# Substitutions in a minibinder against VjbR

The target was VjbR, an HTH-type, quorum sensing-dependent transcriptional regulator from Alphaproteobacteria.

Target sequence: MDRDRPSRRLKRTFEEIDIAADVATALHVFQSAYSIDFVTYHLSQTVADIVDAPFVRTTYDDAWVSRYLLRGYVRLDPIVDEGFLRQLPFDWRELEIPERARDFLLDAIQHGVGRNGFSIPIVDRSRRALFSLNSRVPDVEWTAIIEADREEWLELAHLIHKKALGEAQADIDPIPVLSPRELQSLHWAALGNDAKGISVILGLSEHTTRSYLKSARFKLGCLTTTAATARAVQLRLINPYGNTGR

Starting 70-residue minibinder: SRRARLLAAIRRLKRRARRRGGDRPEFREVRAALDALEEAVEDGEDRKLPFYASILELLRQLMRRIERRR

Computed backbone of the complex, before any changes:
Amino acid sequence: MDRDRPSRRLKRTFEEIDIAADVATALHVFQSAYSIDFVTYHLSQTVADIVDAPFVRTTYDDAWVSRYLLRGYVRLDPIVDEGFLRQLPFDWRELEIPERARDFLLDAIQHGVGRNGFSIPIVDRSRRALFSLNSRVPDVEWTAIIEADREEWLELAHLIHKKALGEAQADIDPIPVLSPRELQSLHWAALGNDAKGISVILGLSEHTTRSYLKSARFKLGCLTTTAATARAVQLRLINPYGNTGR
Amino acid sequence: SRRARLLAAIRRLKRRARRRGGDRPEFREVRAALDALEEAVEDGEDRKLPFYASILELLRQLMRRIERRR
């Protein structure tokens, strides 16, 4: 009997997610491919540290989501308490479960939510996302599934994250577009050059260089060149230590 | 600040829920959930604010669905 091999299933699922019209569709593709009961993608992002633009998609039933929200379970949820501190993928069984969370977890089970889960944090420039899998599968089976599939989940989580950035950016949080000269000016500023030094390096007047730096600050929403260089590195618009700039 | 922006957004959604909801029980529940979220944001640790922002977005989506179900 032909089980999908991990690489064959991964390749097919990757292709299906890549062409999916939106993140909600991508989550259902993932859910079906790996037989996961519920999946949720949560994105927290800002541009220039002043615009909060959360993006959430989930395959949980509307009834459970409504109950979760209306019962204030956000205050009891262990993933909220601890999951956002985690930098590496984690099995939900690694979380400390405080006594106050017990009624929430029991209510979740009564509404068909699985006892087990696995979460994949994604840190991408100034963005943080959490991709979470929820399963009704018992503990021993869940351990085996994680061991078999987690590397594929990690790859697909990043693909879903990329799709979410495109979907969210269309409406809320565009990455600024800087000109080649603005990028060059920030590159050398990040390496410690002032406008006079930059102008010599680039073969420009000091006035022209200051204009590029001013334009870059404005586009990035920053009051100082130092803040603009930090923001540009954070958004991966420049990489002053990875490549020789011009 | 993020906390201040989030509180303002919560308060704005509460006002909308009050105006749109009238006597409908679903909107009373949404308003109560927004009150609880406001308290959590006022009292909560900075590290939880991104998740509270996500909860606010889900409540906004829920409210839109309720508004459509006349």

The target site combined helices bearing L69, L70, V74 and F84 with strands bearing H42 and V56, and included several charged residues. The binder met it mainly through helix 3, supported by helices 1 and 2. All structures and binding outcomes here came from computational prediction, with nothing measured.

## A33Q/I55A

A33Q/I55A lowered predicted affinity relative to the starting design. On binder helix 2, Q33 kept alanine's contact with target L70 and added a hydrogen bond to target S66. On helix 3, I55 had rested against target L69 and V74, whereas A55 only grazed L69. The lost packing may have outweighed the new bond in this pose.

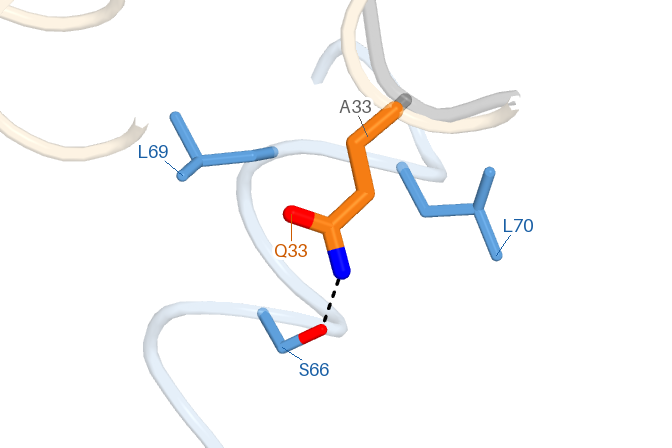
A33Q near target S66, L69 and L70, with the old binder overlaid on the new pose (old side chain gray, new orange, target residues blue). Here and below, any dashes link polar atoms that lie close in one sampled model; the discussion ignores those that don't recur across predictions.

## A33Q/R65K

Computed binding went down with A33Q/R65K. Binder Q33 hydrogen-bonded to target R75 and the backbone of L70 and G72. On binder helix 3, K65 formed a salt bridge with target D62, which the arginine had only brushed. Binder R2 lost its packing against target D52, but the contacts did not clearly explain the decline.

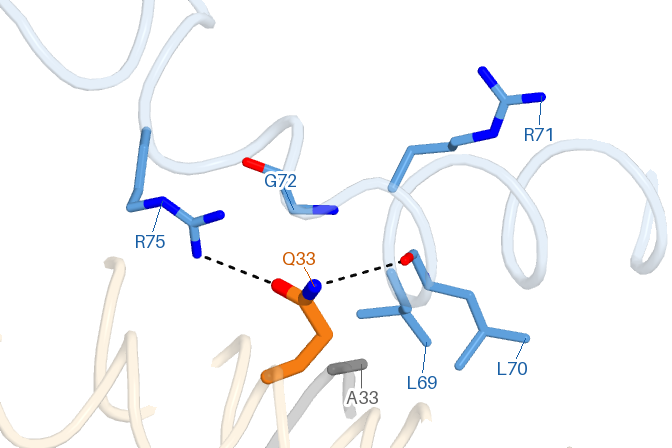
A33Q beside target L70, G72 and R75.

## A33Q/S54G

A33Q/S54G was predicted to be strongly deleterious. Binder Q33 lay against target L69 and L70, while G54 gave up serine's hydrogen bond and close contact with target H42. That loss, along with glycine's tendency to loosen helices, may have weakened helix 3's hold.

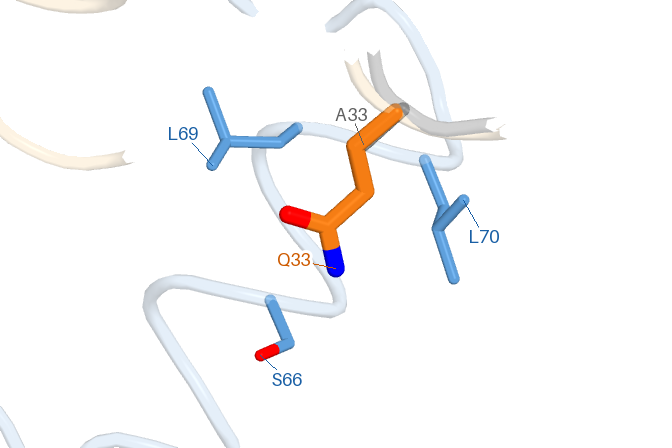
A33Q near target S66, L69 and L70, with the old binder superposed on the new pose.

## A33Q/A36V/I55A

Predicted affinity was higher for A33Q/A36V/I55A, which replaced the starting design as the current lead. The pose shifted. Binder Q33 hydrogen-bonded to the target S66 backbone and contacted L69 and L70, while binder A55 kept only target V74 of isoleucine's two partners. Binder R47 gained a salt bridge to target D81, and binder K48 a hydrogen bond to the target R75 backbone.

Only A36V separated this mutant from A33Q/I55A, so valine made the difference in that background. Yet this helix 2 residue merely skimmed target L69, L70 and G72, much as alanine had skimmed R75. It may have acted indirectly, by reseating the binder.

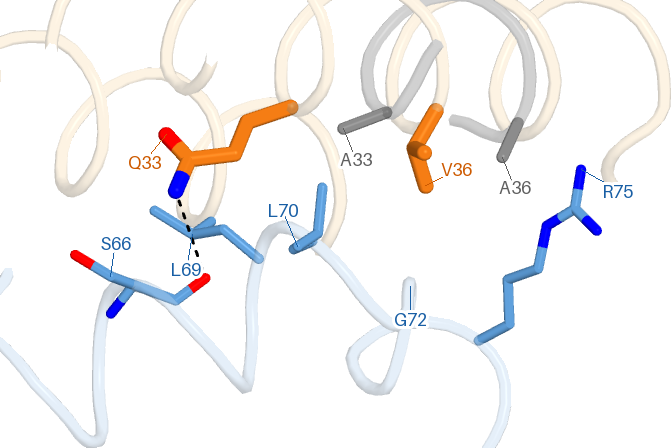
A33Q and A36V with target S66, L69, L70, G72 and R75.

## R2F/A55I

With R2F/A55I, computed binding went down sharply from the current lead. On binder helix 1, F2 traded a hydrogen bond to the target D49 backbone for contact with target V51. Restored binder I55 reached target L69 again, but the pose moved and binder Q33 lost its bond to target S66. Isoleucine may have fitted the lead's pose poorly, though its effect was not isolated.

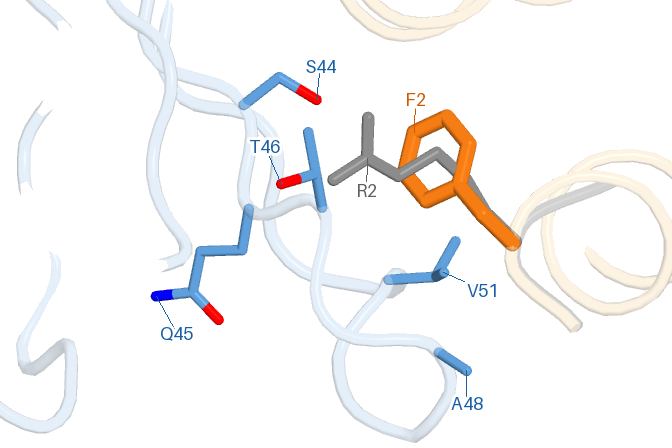
R2F near target Q45, T46 and V51, with the old binder overlaid on the new pose.

## Q33N/V36W/S54V

The Q33N/V36W/S54V mutant had lower predicted affinity. The shorter binder N33 lost the bond to the target S66 backbone, and binder W36 found no lasting partner. Binder V54 contacted target H42, P54 and V74 but lacked serine's hydroxyl for bonding to H42. Extra nonpolar contact apparently did not repay the lost hydrogen bonds.

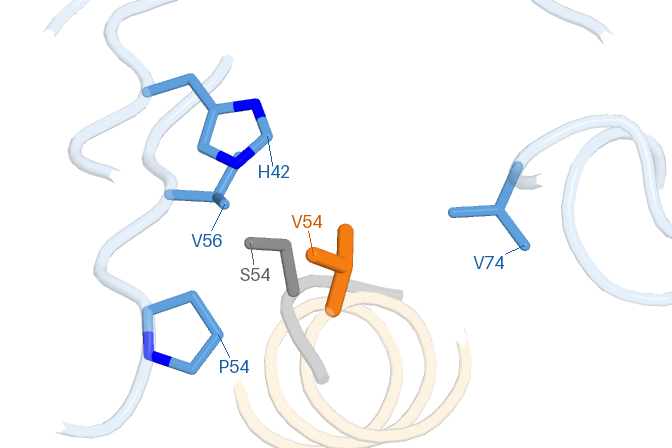
S54V among target H42, P54, V56 and V74.

## K48T/P50L

K48T/P50L, early in binder helix 3, was predicted to be deleterious. L50 reached target S44 and F84, where proline had made little contact. Binder T48 met target V80 but gave up lysine's bond to the target R75 backbone. Binder Y52 and A55 also lost packing against target R75 and V74, respectively, suggesting a looser fit there.

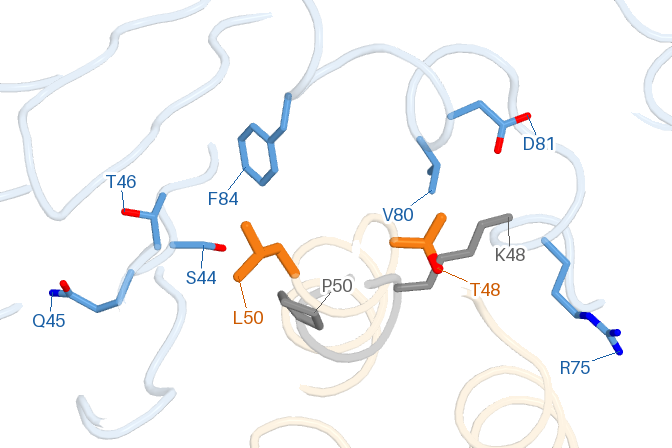
P50L and K48T with target S44, R75, V80 and F84.

## R2Y/D43E/R65K

R2Y/D43E/R65K left computed binding about level, and the lead was kept. Binder Y2 exchanged the bond to target D49 for packing against V51. The longer binder E43 formed a salt bridge with target R75, and binder K65 preserved the one with target D62. Loss of the links from binder R47 and K48 to target D81 and R75 may have offset the gains.

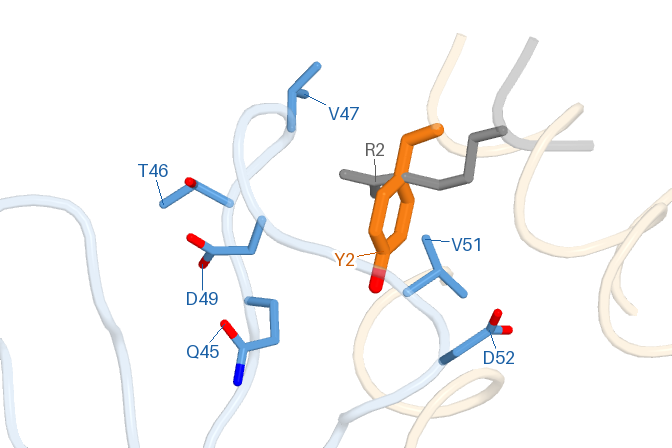
R2Y near target D49, V51 and D52.

## L58M/L59F

Predicted affinity was much lower for L58M/L59F. On binder helix 3, M58 added target Y68 and L69 to leucine's contact with V56, and F59 stayed against target L69. However, binder Q33 lost its hold on target S66 and L69, and binder A40 left target R75. The longer or bulkier side chains may have displaced helix 2.

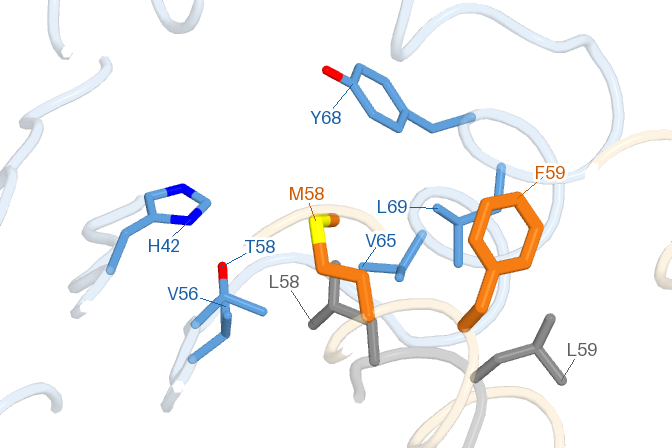
L58M and L59F with target V56, Y68 and L69.

## E39Q/L62F/R65K

E39Q/L62F/R65K was predicted to be neutral and was not retained. The backbone of binder Q39 bonded to target R75, previously a faint contact. Binder F62 extended leucine's footprint on target D62 and S66 to V65 and L69, while binder K65 kept the salt bridge to target D62. Binder R47 lost its salt bridge and K48 its hydrogen bond, perhaps cancelling any benefit.

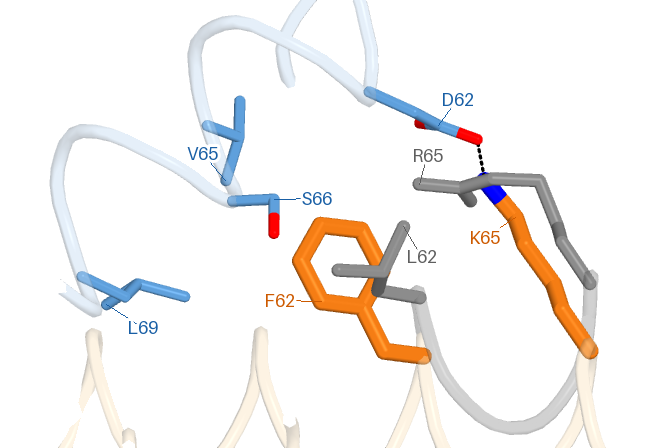
L62F and R65K against target D62, V65, S66 and L69.

## R5P/A40V/R65I

Computed binding went down steeply with R5P/A40V/R65I. Binder V40 contacted target R75 as alanine had, but uncharged binder I65 lost the salt bridge to target D62. Binder position 5 hardly met the target before or after, although proline could have distorted helix 1. Either the lost charge or the proline might have been responsible.

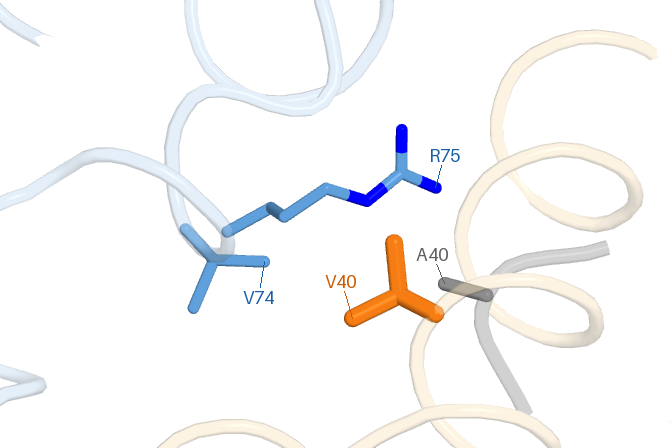
A40V beside target V74 and R75.

## R2Q/A55K

R2Q/A55K gave far lower predicted affinity. Binder R2 had bonded to the target D49 backbone, and binder A55 had sat against target V74. The mutant could not be placed reliably, so its contacts were unknown. Forcing a long, charged lysine onto a hydrophobic patch was a plausible cause.

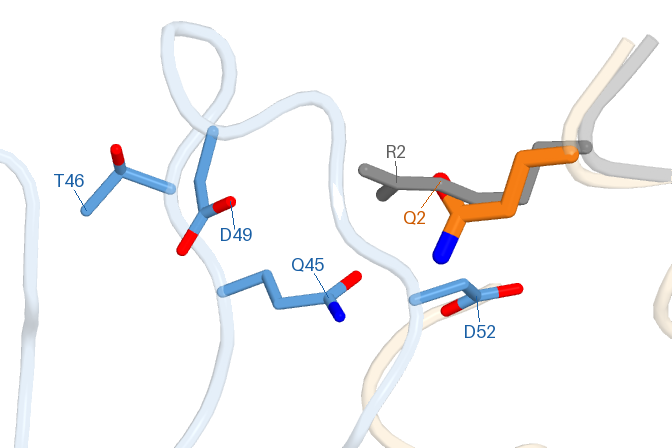
R2Q near target D49 and D52, with the mutant laid onto the earlier design's pose.

## E39L/A40V

Predicted affinity was essentially unchanged by E39L/A40V, and the lead stayed. Binder L39 lost glutamate's glancing contact with target R75, while binder V40 maintained alanine's packing there. Tolerance of valine here suggested that R5P or R65I accounted for the earlier drop.

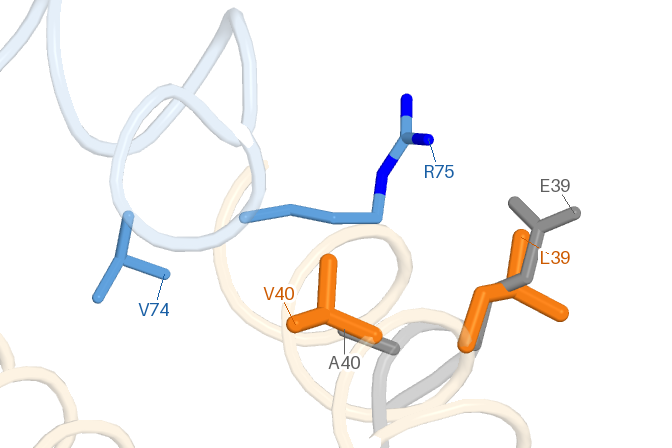
A40V and E39L near target V74 and R75.

## E57D/L59A

Computed binding went up with E57D/L59A, and this mutant became the current lead. Binder E57 had only brushed target P54 and R57. The shorter aspartate packed against target P54, hydrogen-bonded to the V56 backbone and formed a salt bridge with R57. Binder Q61 also gained contact with target R57, while binder A59 largely withdrew from target L69. Closer pairing with the target strand probably helped, though neither substitution was tested alone.

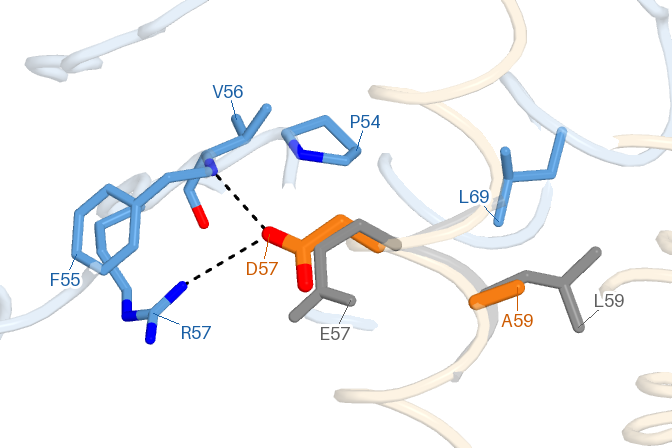
E57D and L59A with target P54, V56, R57 and L69.

## V36L/K48Q/R65L

Against the new lead, V36L/K48Q/R65L was predicted to be highly deleterious. Binder L36 reached target L70 more fully than valine had, but binder Q48 lost the bond to target R75 and binder L65 the salt bridge to target D62. Binder S54 also parted from target H42. Together, these polar losses probably outweighed the added packing.

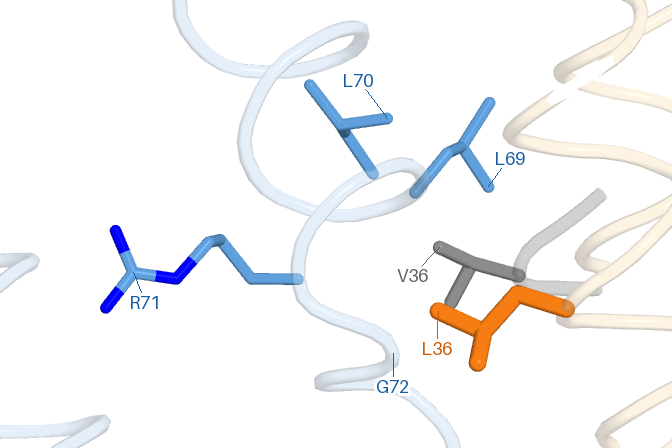
V36L beside target L69, L70 and G72.

## R5N/P50S

Computed binding held about steady with R5N/P50S, which was not carried forward. Binder N5 lost arginine's salt bridge to target D52, and binder S50, like proline, only grazed target S44. Neither original side chain appeared essential.

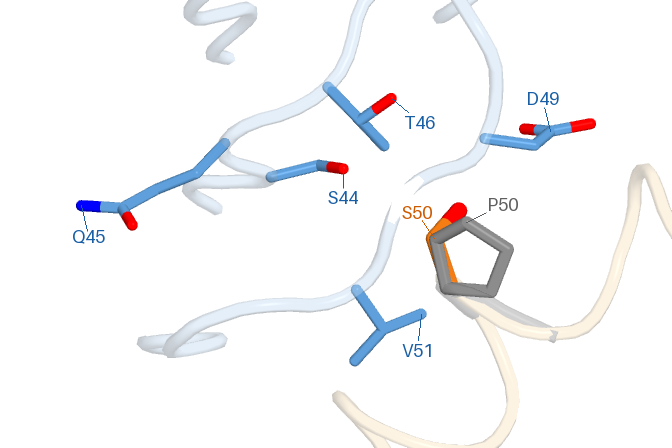
P50S near target S44, Q45 and T46.

## The final design: A33Q/A36V/I55A/E57D/L59A

The best design overall carried A33Q/A36V/I55A and E57D/L59A. Its predicted affinity was far higher than the starting design's, and its interface was modelled with confidence.

Final sequence: SRRARLLAAIRRLKRRARRRGGDRPEFREVRAQLDVLEEAVEDGEDRKLPFYASALDLARQLMRRIERRR

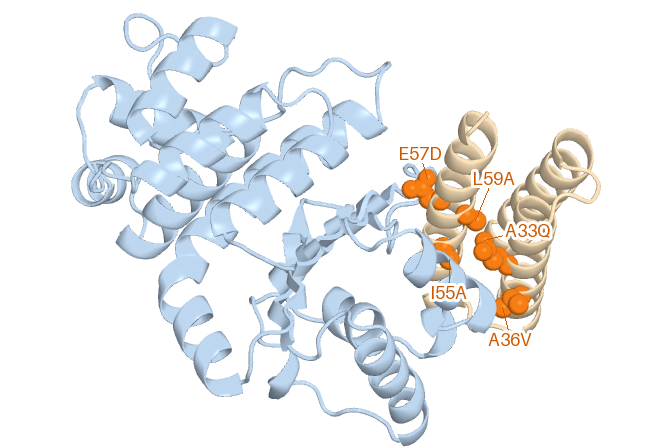
The final complex, with the target pale blue, the binder pale orange and side chains that differ from the start as orange spheres.

The predictions favored a hydrophobic face on binder helix 3: F51 against target V80 and F84, Y52 against target V74 and R75, L58 against target V56, V65 and L69, and leucine or phenylalanine at 62 against target V65 and S66. Alanine suited binder position 55 when accompanied by Q33 and V36, and position 59 when accompanied by D57.

They also favored polar side chains of suitable reach: binder Q33 for target S66, S54 for target H42, D57 for target R57 and the V56 backbone, R47 for target D81, K48 for the target R75 backbone, and arginine or lysine at 65 for target D62. Binder positions 39, 40 and 43 appeared more permissive.

With the caveat that substitutions always came in combination, the predictions argued against removing the hydroxyl at binder position 54, placing lysine at 55, enlarging 58 and 59 together, making 65 hydrophobic or putting proline in helix 1. Added hydrophobic contact was generally disfavored when it cost these polar links.